An exposed tryptophan, a run of proline-rich loop and a bare stretch of backbone, with charged and polar residues around the rim, posed a mixed chemical problem: a binder had to cover greasy surface without stranding groups that need hydrogen bonds. The site belonged to a gammaproteobacterial thioredoxin, and the binder was a nanobody. All structures and outcomes here were computed, so each verdict reflects a predicted interface and no measured affinity.

Target sequence: MTHVTRSDIPVLVDFWAPWCGPCQTMAPAFVQAASMLEPRVRLAKVNTEDEQQLAAQFGIRSIPTLVLFKNGREVARQSGAMGASEIVRWALSRA

Starting nanobody: QVQLVESGGGLVQAGASLRLSCAASGSINSGASQGMGWYRQAPGKQRELVAAIISSDGSTNYADSVKGRFTISRDRAKNMVYLQMNSLKPEDTAVYYCNFKQLLGYEIEDSWGQGTQVTVSS

Numbering runs sequentially along each chain, without an antibody scheme. In the starting model, the nanobody's CDR1, CDR2 and CDR3 loops gathered around the target's Trp19. CDR3 also made backbone hydrogen bonds to target Arg61 and Ile63, while the framework reached target Glu49, Gln52 and Gln53. Every mutation was made in the nanobody, on the best design so far, called the current lead.

The first candidate changed glycine 35 to serine in CDR1, where the glycine only grazed target Trp19. Predicted affinity rose, and this became the current lead. Ser35 packed against the tryptophan, probably filling space that glycine had left empty. The gain came despite the loss of a salt bridge between binder Lys101 and target Glu49.

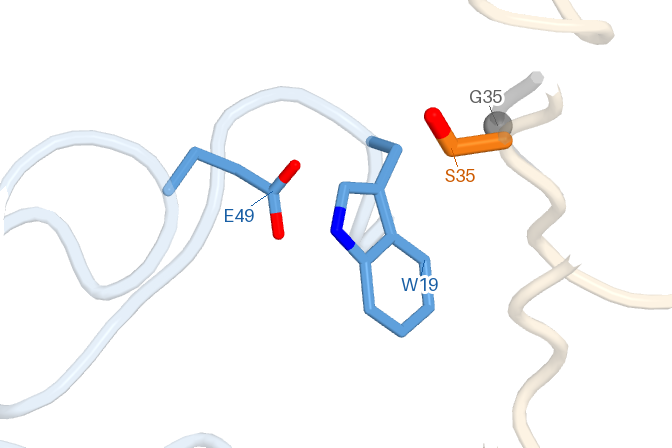
Glycine 35 to serine near target Trp19 and Glu49, with the old side chain gray, the new one orange and target residues blue. These views use one predicted model apiece and draw its polar contacts as dashes; a bond that most other predictions lack is treated as absent in the text.

In CDR3, glutamate 107 to aspartate shortened a side chain that brushed target Arg61 and Ser62. Predicted affinity held about level, and the lead stayed as it was. Asp107 formed a hydrogen bond to Ser62, but an exposed bond of this kind may do little more than replace one with water.

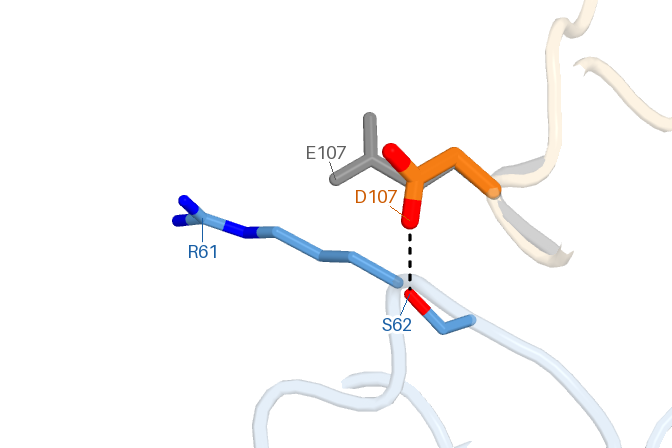
Glutamate 107 to aspartate beside target Arg61 and Ser62.

Tyrosine 106 to histidine altered the neighboring CDR3 residue, whose ring lay on target Pro22 and Gly80 and whose backbone bonded to that of target Ile63. The modelled interface was essentially unchanged, and the mutation was not kept. His106 preserved the backbone bond and packed on target Ser62, Ser79 and Gly80, suggesting that a smaller flat ring could make up for leaving Pro22.

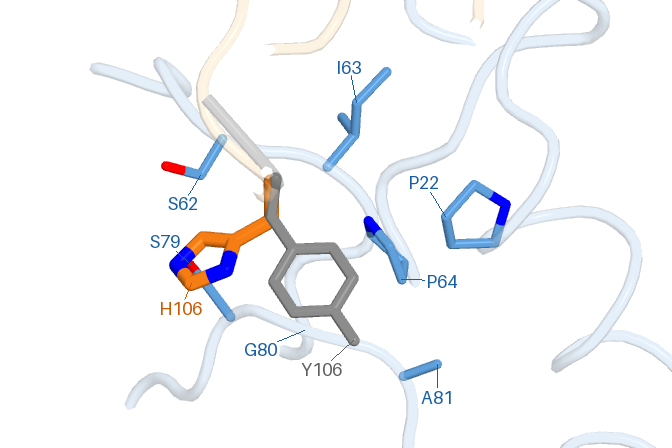
Tyrosine 106 to histidine among target Pro22, Ser62, Ile63, Ser79 and Gly80.

The next candidate combined serine 35 to alanine, at the contact with target Trp19, with tyrosine 106 to leucine, at the contact with target Pro22 and Gly80. The pair was predicted to weaken binding and was dropped. Ala35 still touched Trp19, while Leu106 kept the backbone bond and met target Ser79 and Gly80 but not Pro22. Losing either the hydroxyl or the ring could have been responsible.

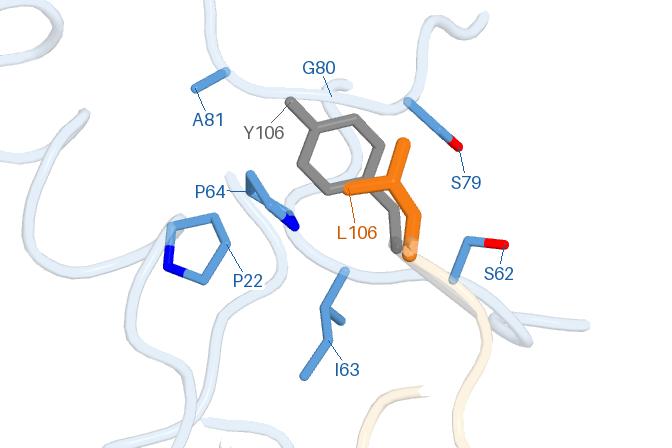
Tyrosine 106 to leucine near target Pro22, Ile63, Ser79 and Gly80.

Glutamine 34 to tryptophan came together with isoleucine 108 to aspartate. The CDR1 glutamine had scarcely reached target Trp19, whereas the CDR3 isoleucine packed on target Trp19, Arg61 and Ile63 and bonded to the Arg61 backbone. Predicted affinity fell sharply, and no reliable docking emerged. A charge in place of hydrophobic packing was a plausible cause, although the bulky tryptophan might also have interfered.

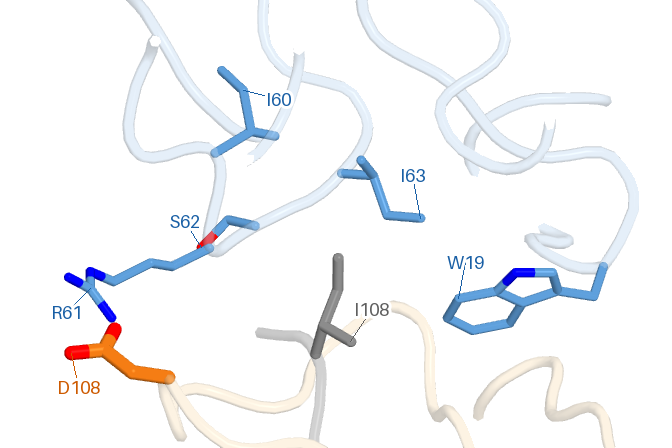
Isoleucine 108 to aspartate, overlaid on the earlier pose, with target Trp19, Arg61 and Ile63.

Another pair comprised serine 33 to aspartate in CDR1 and isoleucine 54 to leucine in CDR2. The serine packed on target Trp19 and Cys20 and bonded to the Gly21 backbone, and the isoleucine covered target Pro18 and Trp19. The modelled interface deteriorated. Asp33 retained only the hydrogen bond and Leu54 only the Trp19 contact, so thinner packing at either position may have explained the result.

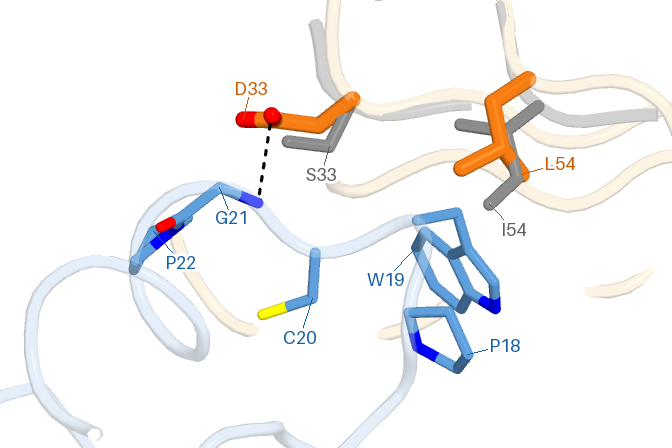
Serine 33 to aspartate and isoleucine 54 to leucine along target Pro18, Trp19, Cys20 and Gly21.

Within CDR3, lysine 101 to arginine accompanied leucine 103 to isoleucine. The lysine lay against target Trp19 and Glu49, and the leucine against target Trp19, Cys20, Pro22 and Ile63. These conservative mutations were predicted to weaken binding greatly. Arg101 stayed on Trp19 and formed a salt bridge with Glu49, while Ile103 lost Cys20. The broader charged group or the shifted branch point may have spoiled a close fit, but their effects could not be separated.

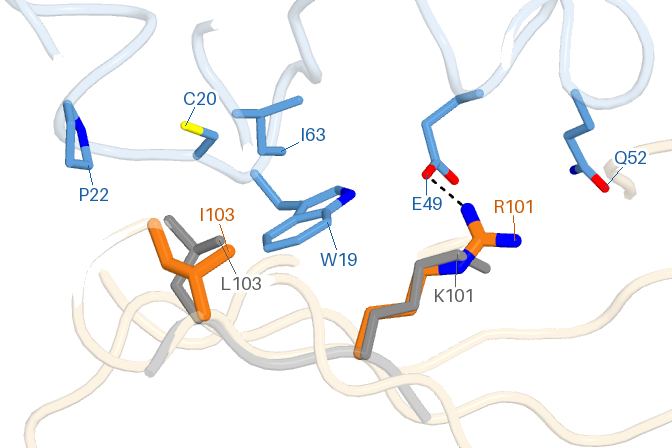
Lysine 101 to arginine and leucine 103 to isoleucine around target Trp19, Cys20, Pro22, Glu49 and Ile63.

Tyrosine 106 to glutamate put an acid where the ring had covered target Pro22 and Gly80. Predicted affinity fell. Glu106 maintained the backbone bond to target Ile63 but packed only on Gly80. Since histidine had been tolerated without touching Pro22, the likelier problem was a flexible, charged chain on a surface suited to a ring.

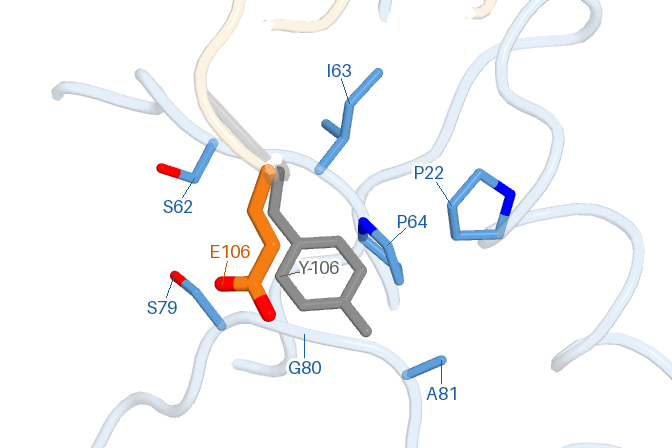
Tyrosine 106 to glutamate near target Pro22, Ile63 and Gly80.

Glutamate 107 to proline returned to the light contact with target Arg61 and Ser62. The modelled interface deteriorated severely, leaving no trustworthy pose. Position 107 sat between the two binder residues that paired with the target's backbone, and proline, which restricts the chain and lacks an amide hydrogen, probably disturbed that arrangement.

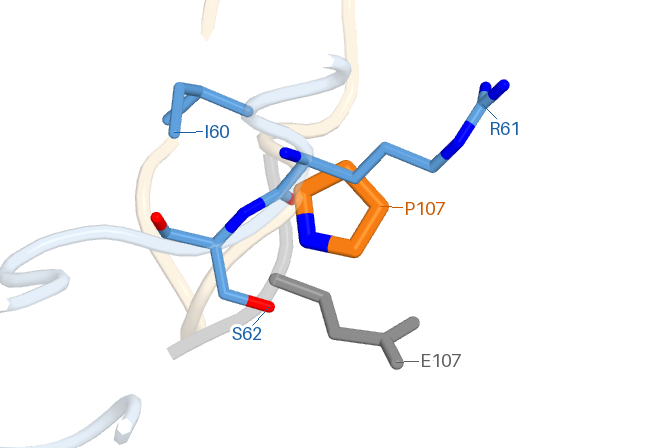
Glutamate 107 to proline, overlaid on the earlier pose, beside target Arg61 and Ser62.

Aspartate 57 to serine in CDR2 and aspartate 110 to alanine in CDR3 replaced two residues with no consistent target contact. Together they were predicted to strengthen binding, and the candidate became the current lead. Neither new residue made a steady contact either, but the framework engaged more: binder Tyr39 packed on target Glu49, binder Leu49 on target Pro18, and the backbone of binder Arg47 bonded to target Gln52. Binder Ser33 meanwhile lost its contacts. Removing negative charge may have eased the approach to the target's acidic rim, though the contacts gave no direct explanation.

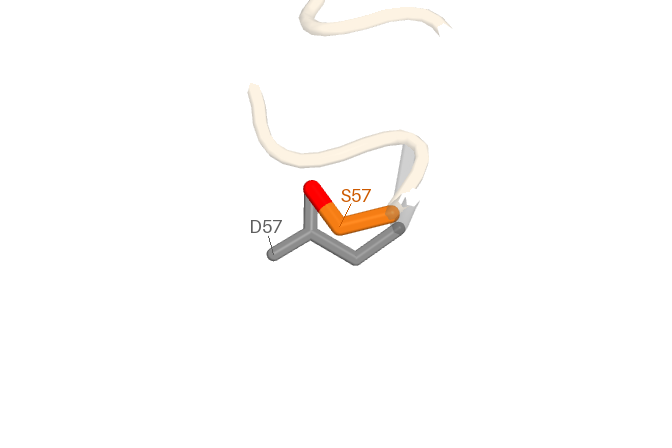
Aspartate 57 to serine, with the old binder overlaid on the new pose and no target residue near enough to draw.

Tyrosine 106 to tryptophan enlarged a ring that now touched target Pro22, Ile63, Pro64 and Gly80. The modelled interface improved, making this the current lead. Trp106 spanned target Pro22, Pro64, Ser79 and Gly80 and kept the backbone bond to Ile63. Elsewhere, binder Ser35 gained a hydrogen bond to the backbone of target Trp19. The broad indole probably suited the shallow surface formed by prolines and glycine.

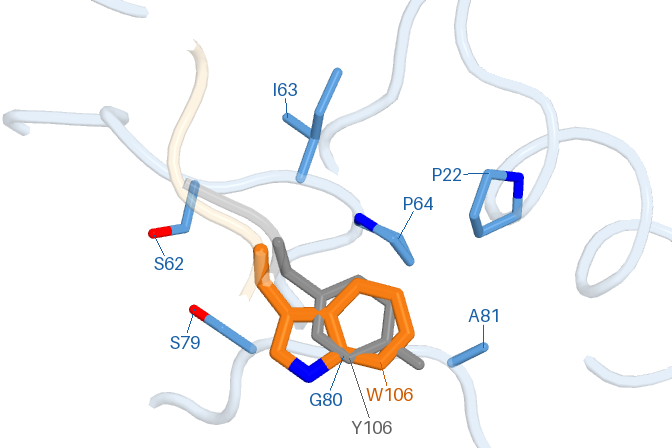
Tyrosine 106 to tryptophan among target Pro22, Ile63, Pro64, Ser79 and Gly80.

Leucine 103 to glutamate changed the residue nestled among target Trp19, Pro22 and Ile63. Predicted affinity fell steeply, and the model could not settle on a convincing complex. Those nonpolar neighbors would probably have offered a carboxylate nothing in return for the water it had to shed.

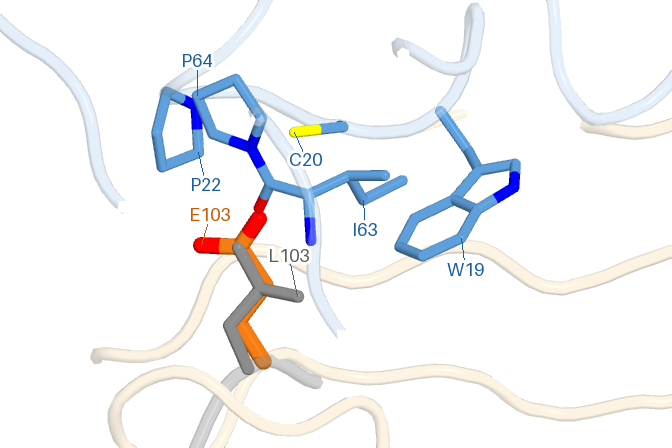
Leucine 103 to glutamate near target Trp19, Pro22 and Ile63.

In CDR2, isoleucine 54 to glutamate replaced a side chain resting on target Trp19 and Gly21. This was predicted to weaken binding substantially. Glu54 touched only Trp19, and binder Ser35 and Arg47 lost their hydrogen bonds to the target. Contacts from binder Ser33 and the Lys101 salt bridge returned without compensating. A charge beside the tryptophan apparently unsettled the surrounding fit.

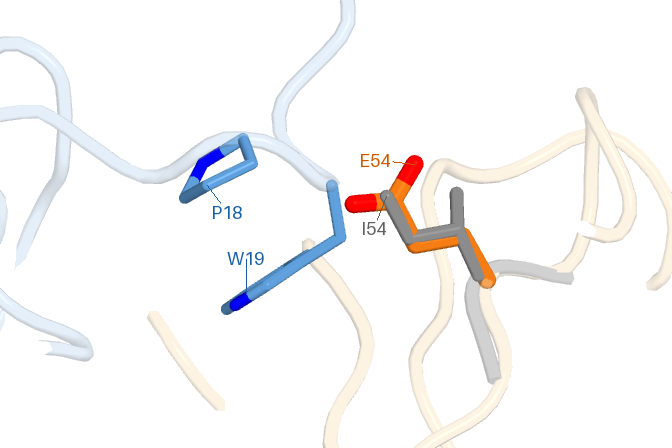
Isoleucine 54 to glutamate near target Pro18 and Trp19, with the old binder overlaid on the new pose.

Serine 35 to asparagine was then paired with lysine 101 to arginine. Both old residues packed on target Trp19, and the serine also bonded to its backbone. The modelled interface deteriorated markedly. Asn35 kept the packing but lost the bond. Arg101 again formed a salt bridge with target Glu49, while binder Tyr39 lost its hold on that residue. Either larger side chain might have crowded the site, and for a second time the salt bridge did not rescue a candidate.

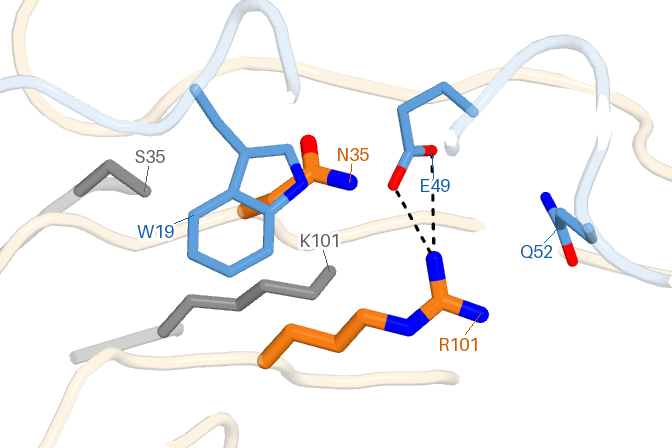
Serine 35 to asparagine and lysine 101 to arginine near target Trp19, Glu49 and Gln52.

Lysine 101 to valine tested that position alone, where the lysine's only steady partner was target Trp19. Predicted affinity fell a long way, with no dependable pose. Valine may have been too short to lie along the indole as lysine's hydrocarbon chain did, and it also removed a positive charge near target Glu49.

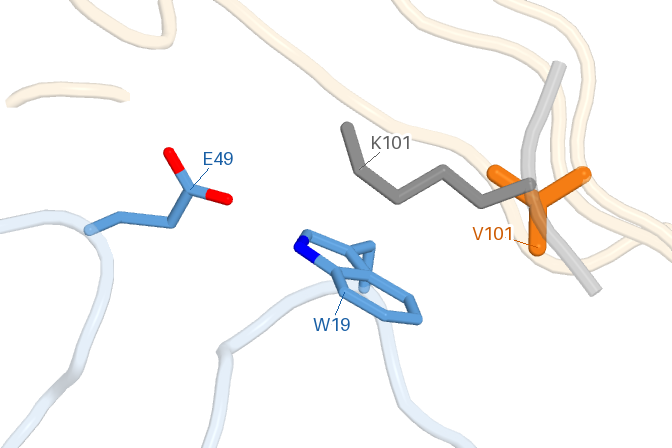
Lysine 101 to valine, overlaid on the earlier pose, near target Trp19 and Glu49.

Tryptophan 106 to methionine put a flexible chain where the indole covered target Pro22, Pro64, Ser79 and Gly80. The mutation was predicted to weaken binding considerably. Met106 held on to Ser79, Gly80 and the backbone bond but left both prolines, and binder Leu103 lost contact with target Ile63. Hydrophobicity without a flat face seemed insufficient here.

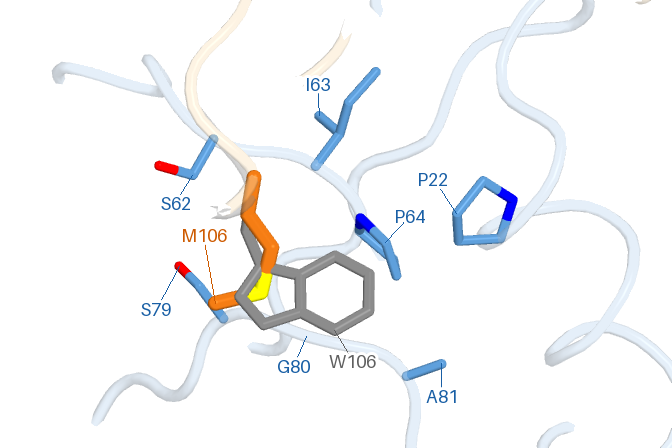
Tryptophan 106 to methionine among target Pro22, Pro64, Ser79 and Gly80.

Lysine 101 to aspartate reversed the charge of the side chain lying along target Trp19. Predicted affinity fell heavily. The nanobody docked differently, with Asp101 against target Met36, away from the original site. A short acid probably could neither cover the tryptophan nor sit comfortably near target Glu49.

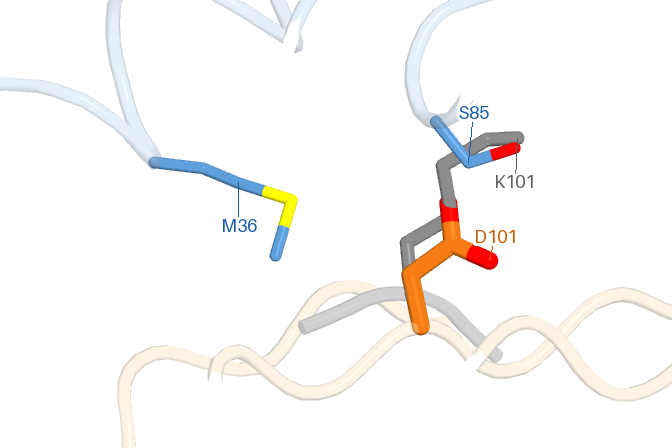
Lysine 101 to aspartate with target Met36 and Ser85, the old binder overlaid on the new pose.

The best design overall carried glycine 35 to serine, aspartate 57 to serine, aspartate 110 to alanine and tyrosine 106 to tryptophan. Its interface was confidently modelled, and its predicted affinity stood far above that of the starting nanobody.

Final nanobody: QVQLVESGGGLVQAGASLRLSCAASGSINSGASQSMGWYRQAPGKQRELVAAIISSSGSTNYADSVKGRFTISRDRAKNMVYLQMNSLKPEDTAVYYCNFKQLLGWEIEASWGQGTQVTVSS

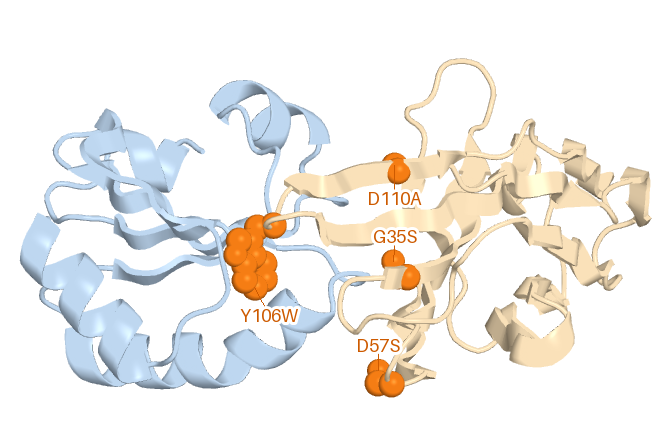
The final complex, with the target pale blue, the binder pale orange and side chains that differ from the start as orange spheres.

The predictions favored a binder that enclosed the target's Trp19, using a small serine at 35, the long lysine at 101 and hydrophobic side chains at 54, 103 and 108, although 108 was changed only as part of a pair. At 106 they favored an aromatic ring, best of all tryptophan, across the target's Pro22, Pro64, Ser79 and Gly80. Backbone bonds from binder 106 and 108 to target Ile63 and Arg61 anchored CDR3, with the framework adding contacts to target Pro18, Glu49 and Gln52. Removing the outlying acids at 57 and 110 together was also favored. The models argued against acids at 54, 101, 103 or 106, a short side chain at 101, proline at 107, and counting on an extra salt bridge or exposed hydrogen bond to make up for close packing.